# Reshaping a minibinder against ribosomal protein uL13

The surface covered by this binder was a largely helical face of uL13, a large ribosomal subunit protein from the DPANN group. Leucines, isoleucines and methionines formed hydrophobic patches there, flanked by lysines and arginines.

Target sequence: MKMIIDAKNLILGRLATTVAKSALLGEQVDVVNCENAVLTGNKKNILLRYKIKKERGIHSKGPFIPTSPHMIVKRAIRGMIPYKKEKGKTAFKKIKCYMGIPDEFKDKKIETLPSADISKVPNLRYMTLKEISKRMGVK

Starting binder, 66 residues: GDLELIDIKQKMFDVFERTGDLEEPKRMYERTRKELEDDPDGQEMLDGFFEALQEFYEMLKRLENQ

Co-folded model of the target and the binder:
Amino acid sequence: MKMIIDAKNLILGRLATTVAKSALLGEQVDVVNCENAVLTGNKKNILLRYKIKKERGIHSKGPFIPTSPHMIVKRAIRGMIPYKKEKGKTAFKKIKCYMGIPDEFKDKKIETLPSADISKVPNLRYMTLKEISKRMGVK
Amino acid sequence: GDLELIDIKQKMFDVFERTGDLEEPKRMYERTRKELEDDPDGQEMLDGFFEALQEFYEMLKRLENQ
């Protein structure tokens, strides 16, 4: 059975948890509107980051997260599953992430996840994945 | 099992998003990894997840420095 989730206003980590669990249980999951998913921070941390400037650079040599919104969502989901194992590879193949809503889903039931909605954290600042991608140089 | 480990991963991700830092997530990771000392597959899954958190942390730090 296929599940279609609208990522709009959904907190990235919580969205990824739900999708990963469903895929490991055998569901095929499509995630749409990925550019409108959000990555949150609490208001204290956001203010602190903007006011503290340090000239220390940390040189990172690890793999970088893709910069397009649907690939960011997919990377978060991959982190939740045992990707190196056969069951994880099988589950990951059941997950597809999209920008916007493809025409093929117009006649389908698109679900939301109230438990992942940003409304659960009303005093928290956030950025959409669209804005994150734009700031990282993806146009 | 895998589903229970995903719950722990979600808690770590929630803390990361709430704080914007890896301090508490790293303590949770280290504690969980020790609890999994007899489960190398679970340890490997946890290590892969913490790597993902580090990647997201580096992404956020780059945005702060712009």

Both the structures and the binding outcomes judged from them were computed, and none was measured.

In the starting model, the binder's first helix laid I6 against target T17, K21 and M80, and F13 against target L12, G13 and M80. Its third helix ran from target K85, past I72 and A76, to I132 and M136. Each variant was made from the running best and compared with it.

## K61E+L63I

By the model's reckoning, K61E+L63I was a stronger binder than the starting design. K61, late in the third helix, had no steady partner, whereas glutamate lay against target R49, plausibly a better match of charge. I63 kept leucine's contacts with target I132, R135 and M136 but not M127. Neither mutation was tested alone, and both were carried forward.

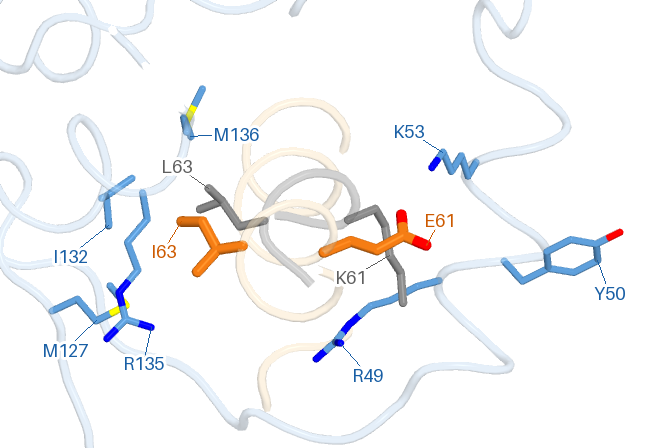
K61E+L63I near target R49, I132, R135 and M136, with old side chains gray, new ones orange and target residues blue. Each close-up shows one of several predicted models, with close polar atoms joined by dashes; the text counts only contacts that most of the models share.

## E61R+I63L

Introducing E61R+I63L decreased the binder's predicted affinity. Arginine at 61 left target R49 for Y50, as might be expected if the two positive charges repelled each other. Leucine at 63 touched the same target residues as isoleucine, so charge seemed the readier explanation. The running best stayed as it was.

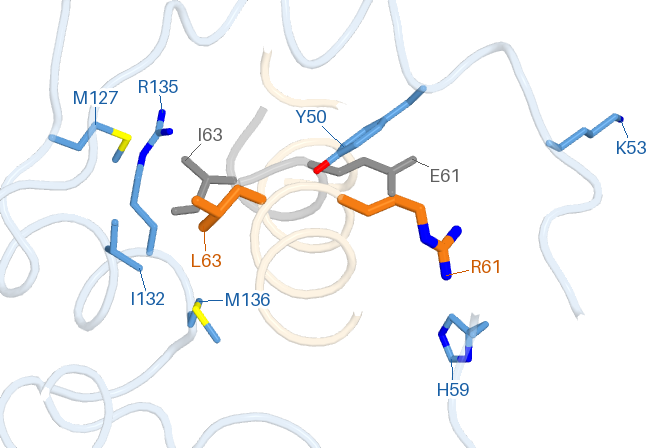
E61R+I63L near target Y50, I132, R135 and M136.

## D41W+Y57D

The complex bearing D41W+Y57D was predicted to be far looser than with the running best. Early in the third helix, tryptophan rested on target P82 and K85 but gave up aspartate's salt bridge to K85. D57 gained a salt bridge to target K43 at the expense of tyrosine's packing against I52. Either exchange could have been costly, and neither was kept.

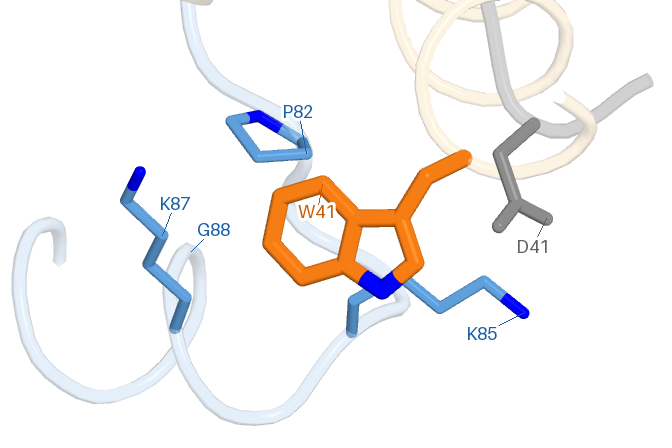
D41W beside target P82, K85 and K87.

## K9I+Q10L

The computed effect of K9I+Q10L was much weaker binding. In the first helix, K9 had hydrogen bonded to the backbone of target G79 and M80, and Q10 to target T17. I9 still touched target M80, and L10 lay on R14 and T17, but hydrocarbon side chains could not replace those bonds. That loss, or an awkward fit for leucine, may have been responsible. The pair was dropped.

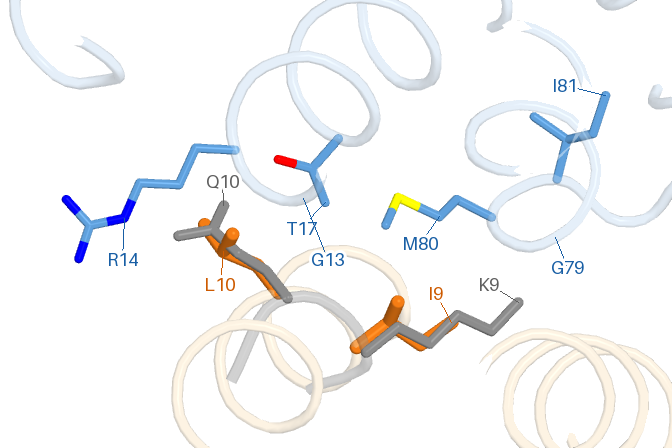
K9I+Q10L facing target R14, T17, G79 and M80.

## Q10L+E61R

Next came Q10L+E61R, which greatly worsened modelled binding. Leucine again lost the hydrogen bond to target T17, and binder I6 again came away from target M80. R61 left target R49 without finding another steady partner. With K9 intact, suspicion of L10 grew, although E61R had also appeared in a weaker variant. Neither was kept.

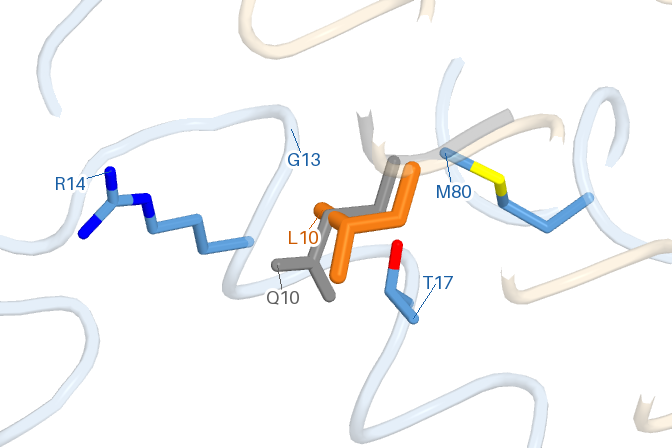
Q10L beside target G13, R14, T17 and M80.

## M45F+E61K

The model rated M45F+E61K a far weaker binder than the running best. In the third helix, phenylalanine added target M80 to methionine's contacts with I81 and P82, but binder K9 lost its hydrogen bond to the M80 backbone, suggesting crowding. K61 moved from target R49 to Y50, again consistent with charge repulsion. Both were discarded.

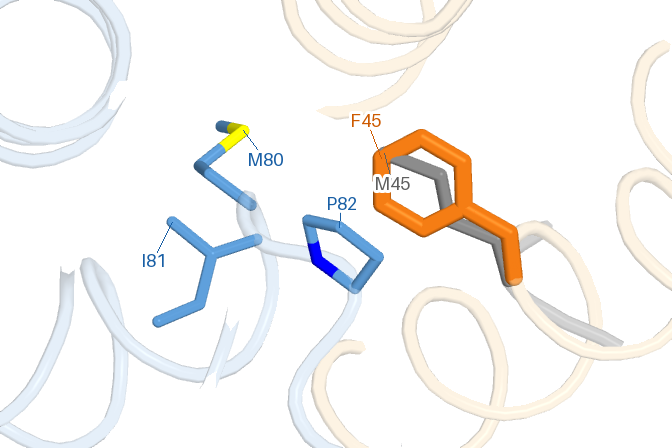
M45F against target M80, I81 and P82.

## Q10G+M45T

Introducing Q10G+M45T increased predicted affinity. Glycine gave up the hydrogen bond to target T17 and only grazed the surface, while threonine kept target P82 and let go of I81. Meanwhile, binder I6 gained target A20 and L24. Smaller side chains may have let the helices settle more favorably, despite glycine's usual cost in a helix. This variant became the running best.

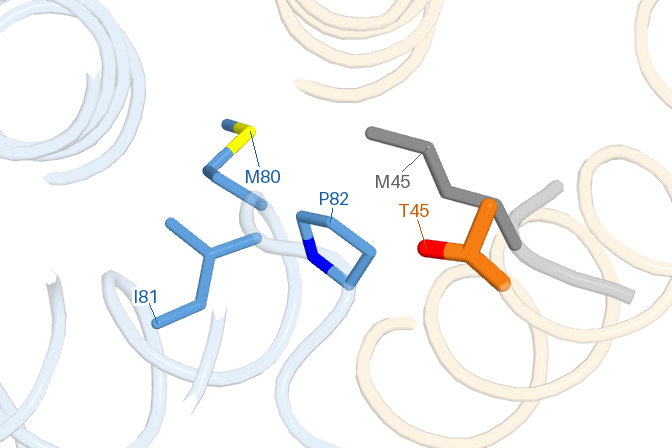
M45T against target M80, I81 and P82.

## R18L+E55M

With R18L+E55M, the modelled complex was about as tight as with the running best. Leucine, at the end of the first helix, removed a positive charge near target R14 but made only glancing contacts. In the third helix, M55 exchanged a salt bridge with target R75 for packing against I65, P66 and R75. Gains and losses may have cancelled, and the pair was not adopted.

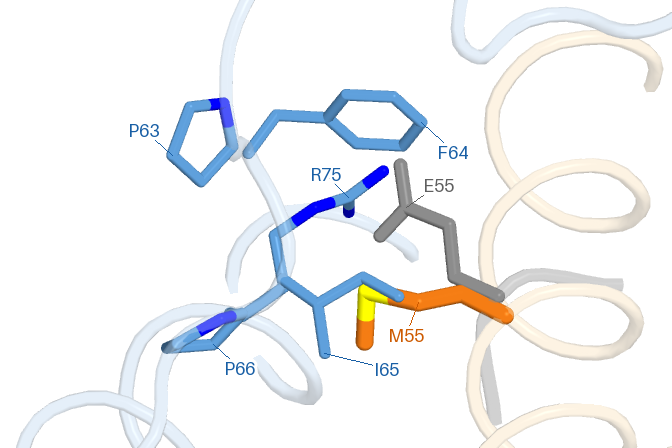
E55M near target I65, P66 and R75.

## E23M+I63N

The predicted effect of E23M+I63N was weaker binding. I63 had been nestled among target M127, I132, R135 and M136; asparagine held only R135, adding a hydrogen bond through its own backbone. A polar amide probably suited this greasy patch poorly. In the second helix, M23 lost glutamate's contact with target L48. Neither mutation was retained.

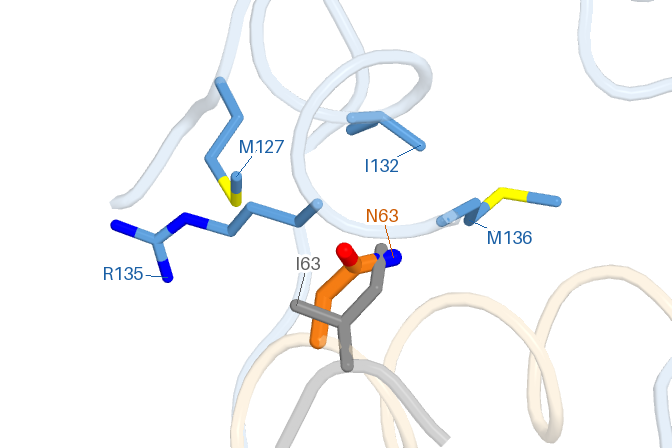
I63N among target M127, I132, R135 and M136.

## E23V+R62F

Then came E23V+R62F, which improved computed binding. R62, near the end of the third helix, had lacked a steady partner, whereas phenylalanine lay against target M136, a favorable pairing of ring and sulfur-bearing side chain. V23 lost the contact with target L48, making F62 the likelier contributor, though it was not isolated. Both were carried forward.

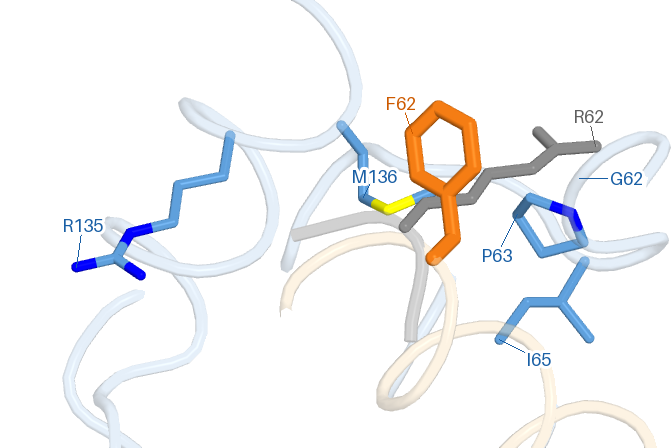
R62F near target P63, R135 and M136.

## F13Y+E55I

By the model's reckoning, F13Y+E55I bound far more weakly than the running best. Tyrosine kept target G13 and M80 but lost L12 and A76, perhaps because its hydroxyl was hard to bury. I55 touched target P63 and I65 without the salt bridge to R75. The E55M variant had lost that bridge at no net cost, which pointed tentatively toward tyrosine or isoleucine's branched shape. Both were dropped.

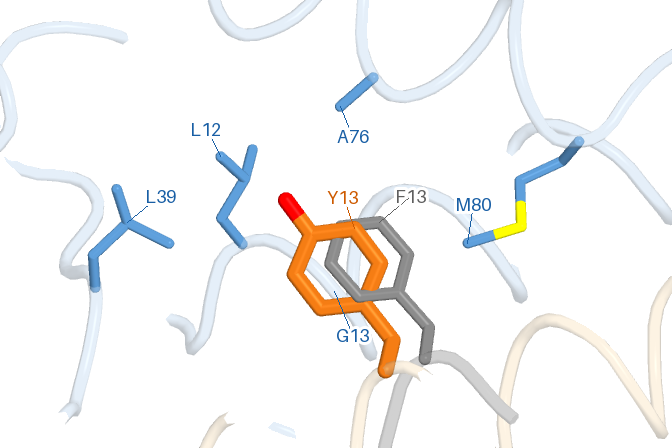
F13Y among target L12, G13, A76 and M80.

## R18Y+N65W

Introducing R18Y+N65W lowered predicted affinity. Tyrosine rested on target L124, which arginine had only brushed. Near the binder's C terminus, N65 had grazed target K53, and tryptophan found no lasting contact. These small differences did not explain the decline. The running best was unchanged.

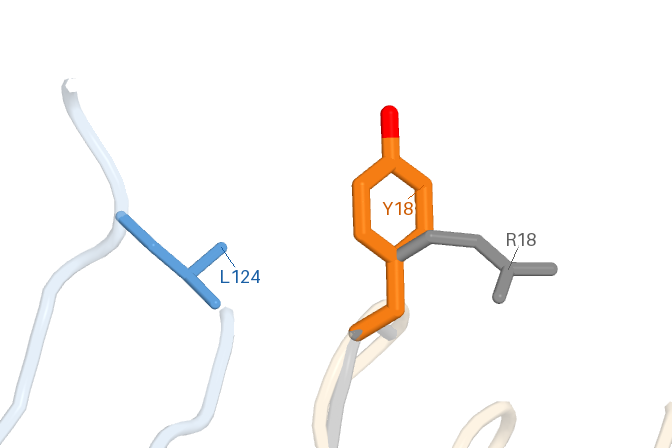
R18Y beside target L124.

## L3A+I63F

The complex bearing L3A+I63F was expected to be much looser. Early in the first helix, L3 had covered target K21, L24 and L25, while alanine scarcely reached K21. F63 kept only target R135 from isoleucine's patch, and neighboring binder F62 lost target M136. One side chain was probably too small and the other too bulky, and neither was kept.

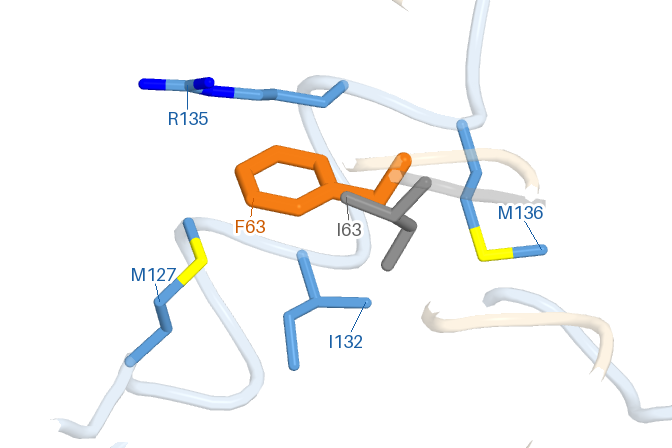
I63F among target M127, I132, R135 and M136.

## I6G+E17L

The computed effect of I6G+E17L was far weaker binding. I6 had spanned target T17, A20, K21 and L24, while E17 had packed against target L39 and T40 and hydrogen bonded with G13, T40 and G41. The variant could not be placed reliably on the target, so its new contacts were unknown. Plausibly the first helix had lost anchors toward both ends. The pair was discarded.

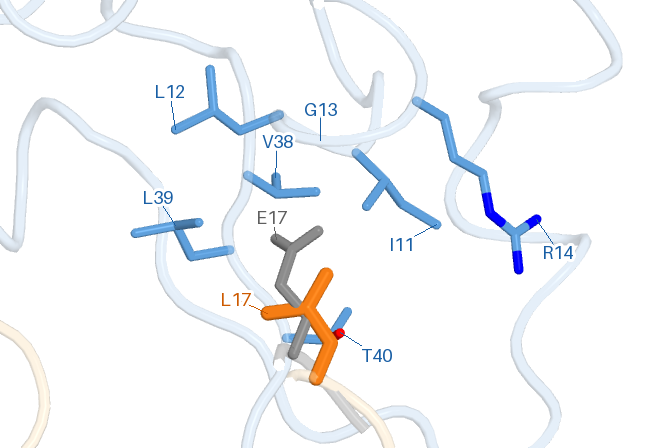
E17L with target G13, L39 and T40.

## E44K+F62L

Next was E44K+F62L, which worsened predicted binding. In the third helix, E44 had formed a salt bridge with target K84; lysine offered a like charge and made no steady contact. L62 touched target P63 instead of M136. Either loss could have accounted for the result, and the running best stood.

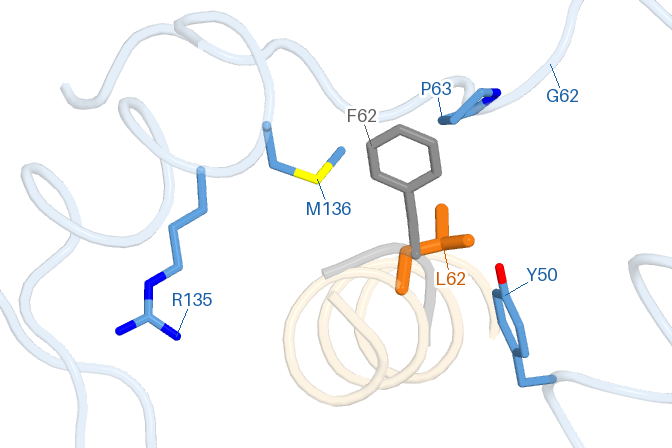
F62L near target P63, R135 and M136.

## E37A+A52M

The model rated E37A+A52M a stronger binder than the running best. Midway along the third helix, A52 had hardly reached target R75, whereas the longer, flexible methionine packed against R75 and A76, although binder F13 lost target M80. Loop position 37 had no steady target contact before or after. Filling space at 52 was thus the likelier explanation, though untested alone. Both were kept.

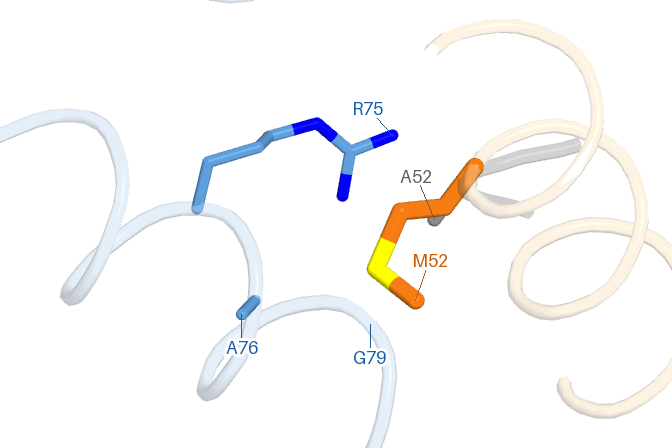
A52M beside target R75, A76 and G79.

## The design with Q10G+E23V+E37A+M45T+A52M+K61E+R62F+L63I

This last variant was the best overall, with a confidently modelled interface and much stronger predicted binding than the start.

Final sequence: GDLELIDIKGKMFDVFERTGDLVEPKRMYERTRKELADDPDGQETLDGFFEMLQEFYEMLEFIENQ

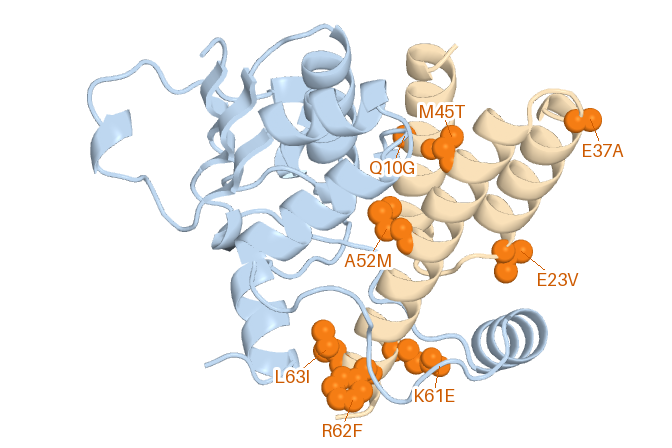
The final complex, with the target pale blue, the binder pale orange and side chains that differ from the start as orange spheres.

## What this target wanted from a binder

The predictions favored well-fitted hydrophobic side chains along two helices, although paired mutations left each position's share an inference. On the binder's first helix, L3 and I6 covered the patch around target L24, and F13 sat over target L12 and A76. On the third, the favored residues were methionine at 52, phenylalanine at 62 and isoleucine at 63. Binder F49, F56, M59 and L60 also packed into the interface but were never varied.

Around this core, the predictions favored acids facing the target's bases: binder D41, E44 and E61 opposite target K85, K84 and R49, respectively. They also favored keeping binder K9 and E17, which hydrogen bonded to the target backbone, and having small residues at 10 and 45.

The changes to avoid in the binder, by these predictions, were positive charge at 44 or 61, leucine at 10, large rings at 41, 45 or 63, polar groups at 13 or 63, and truncation at 3 or 6.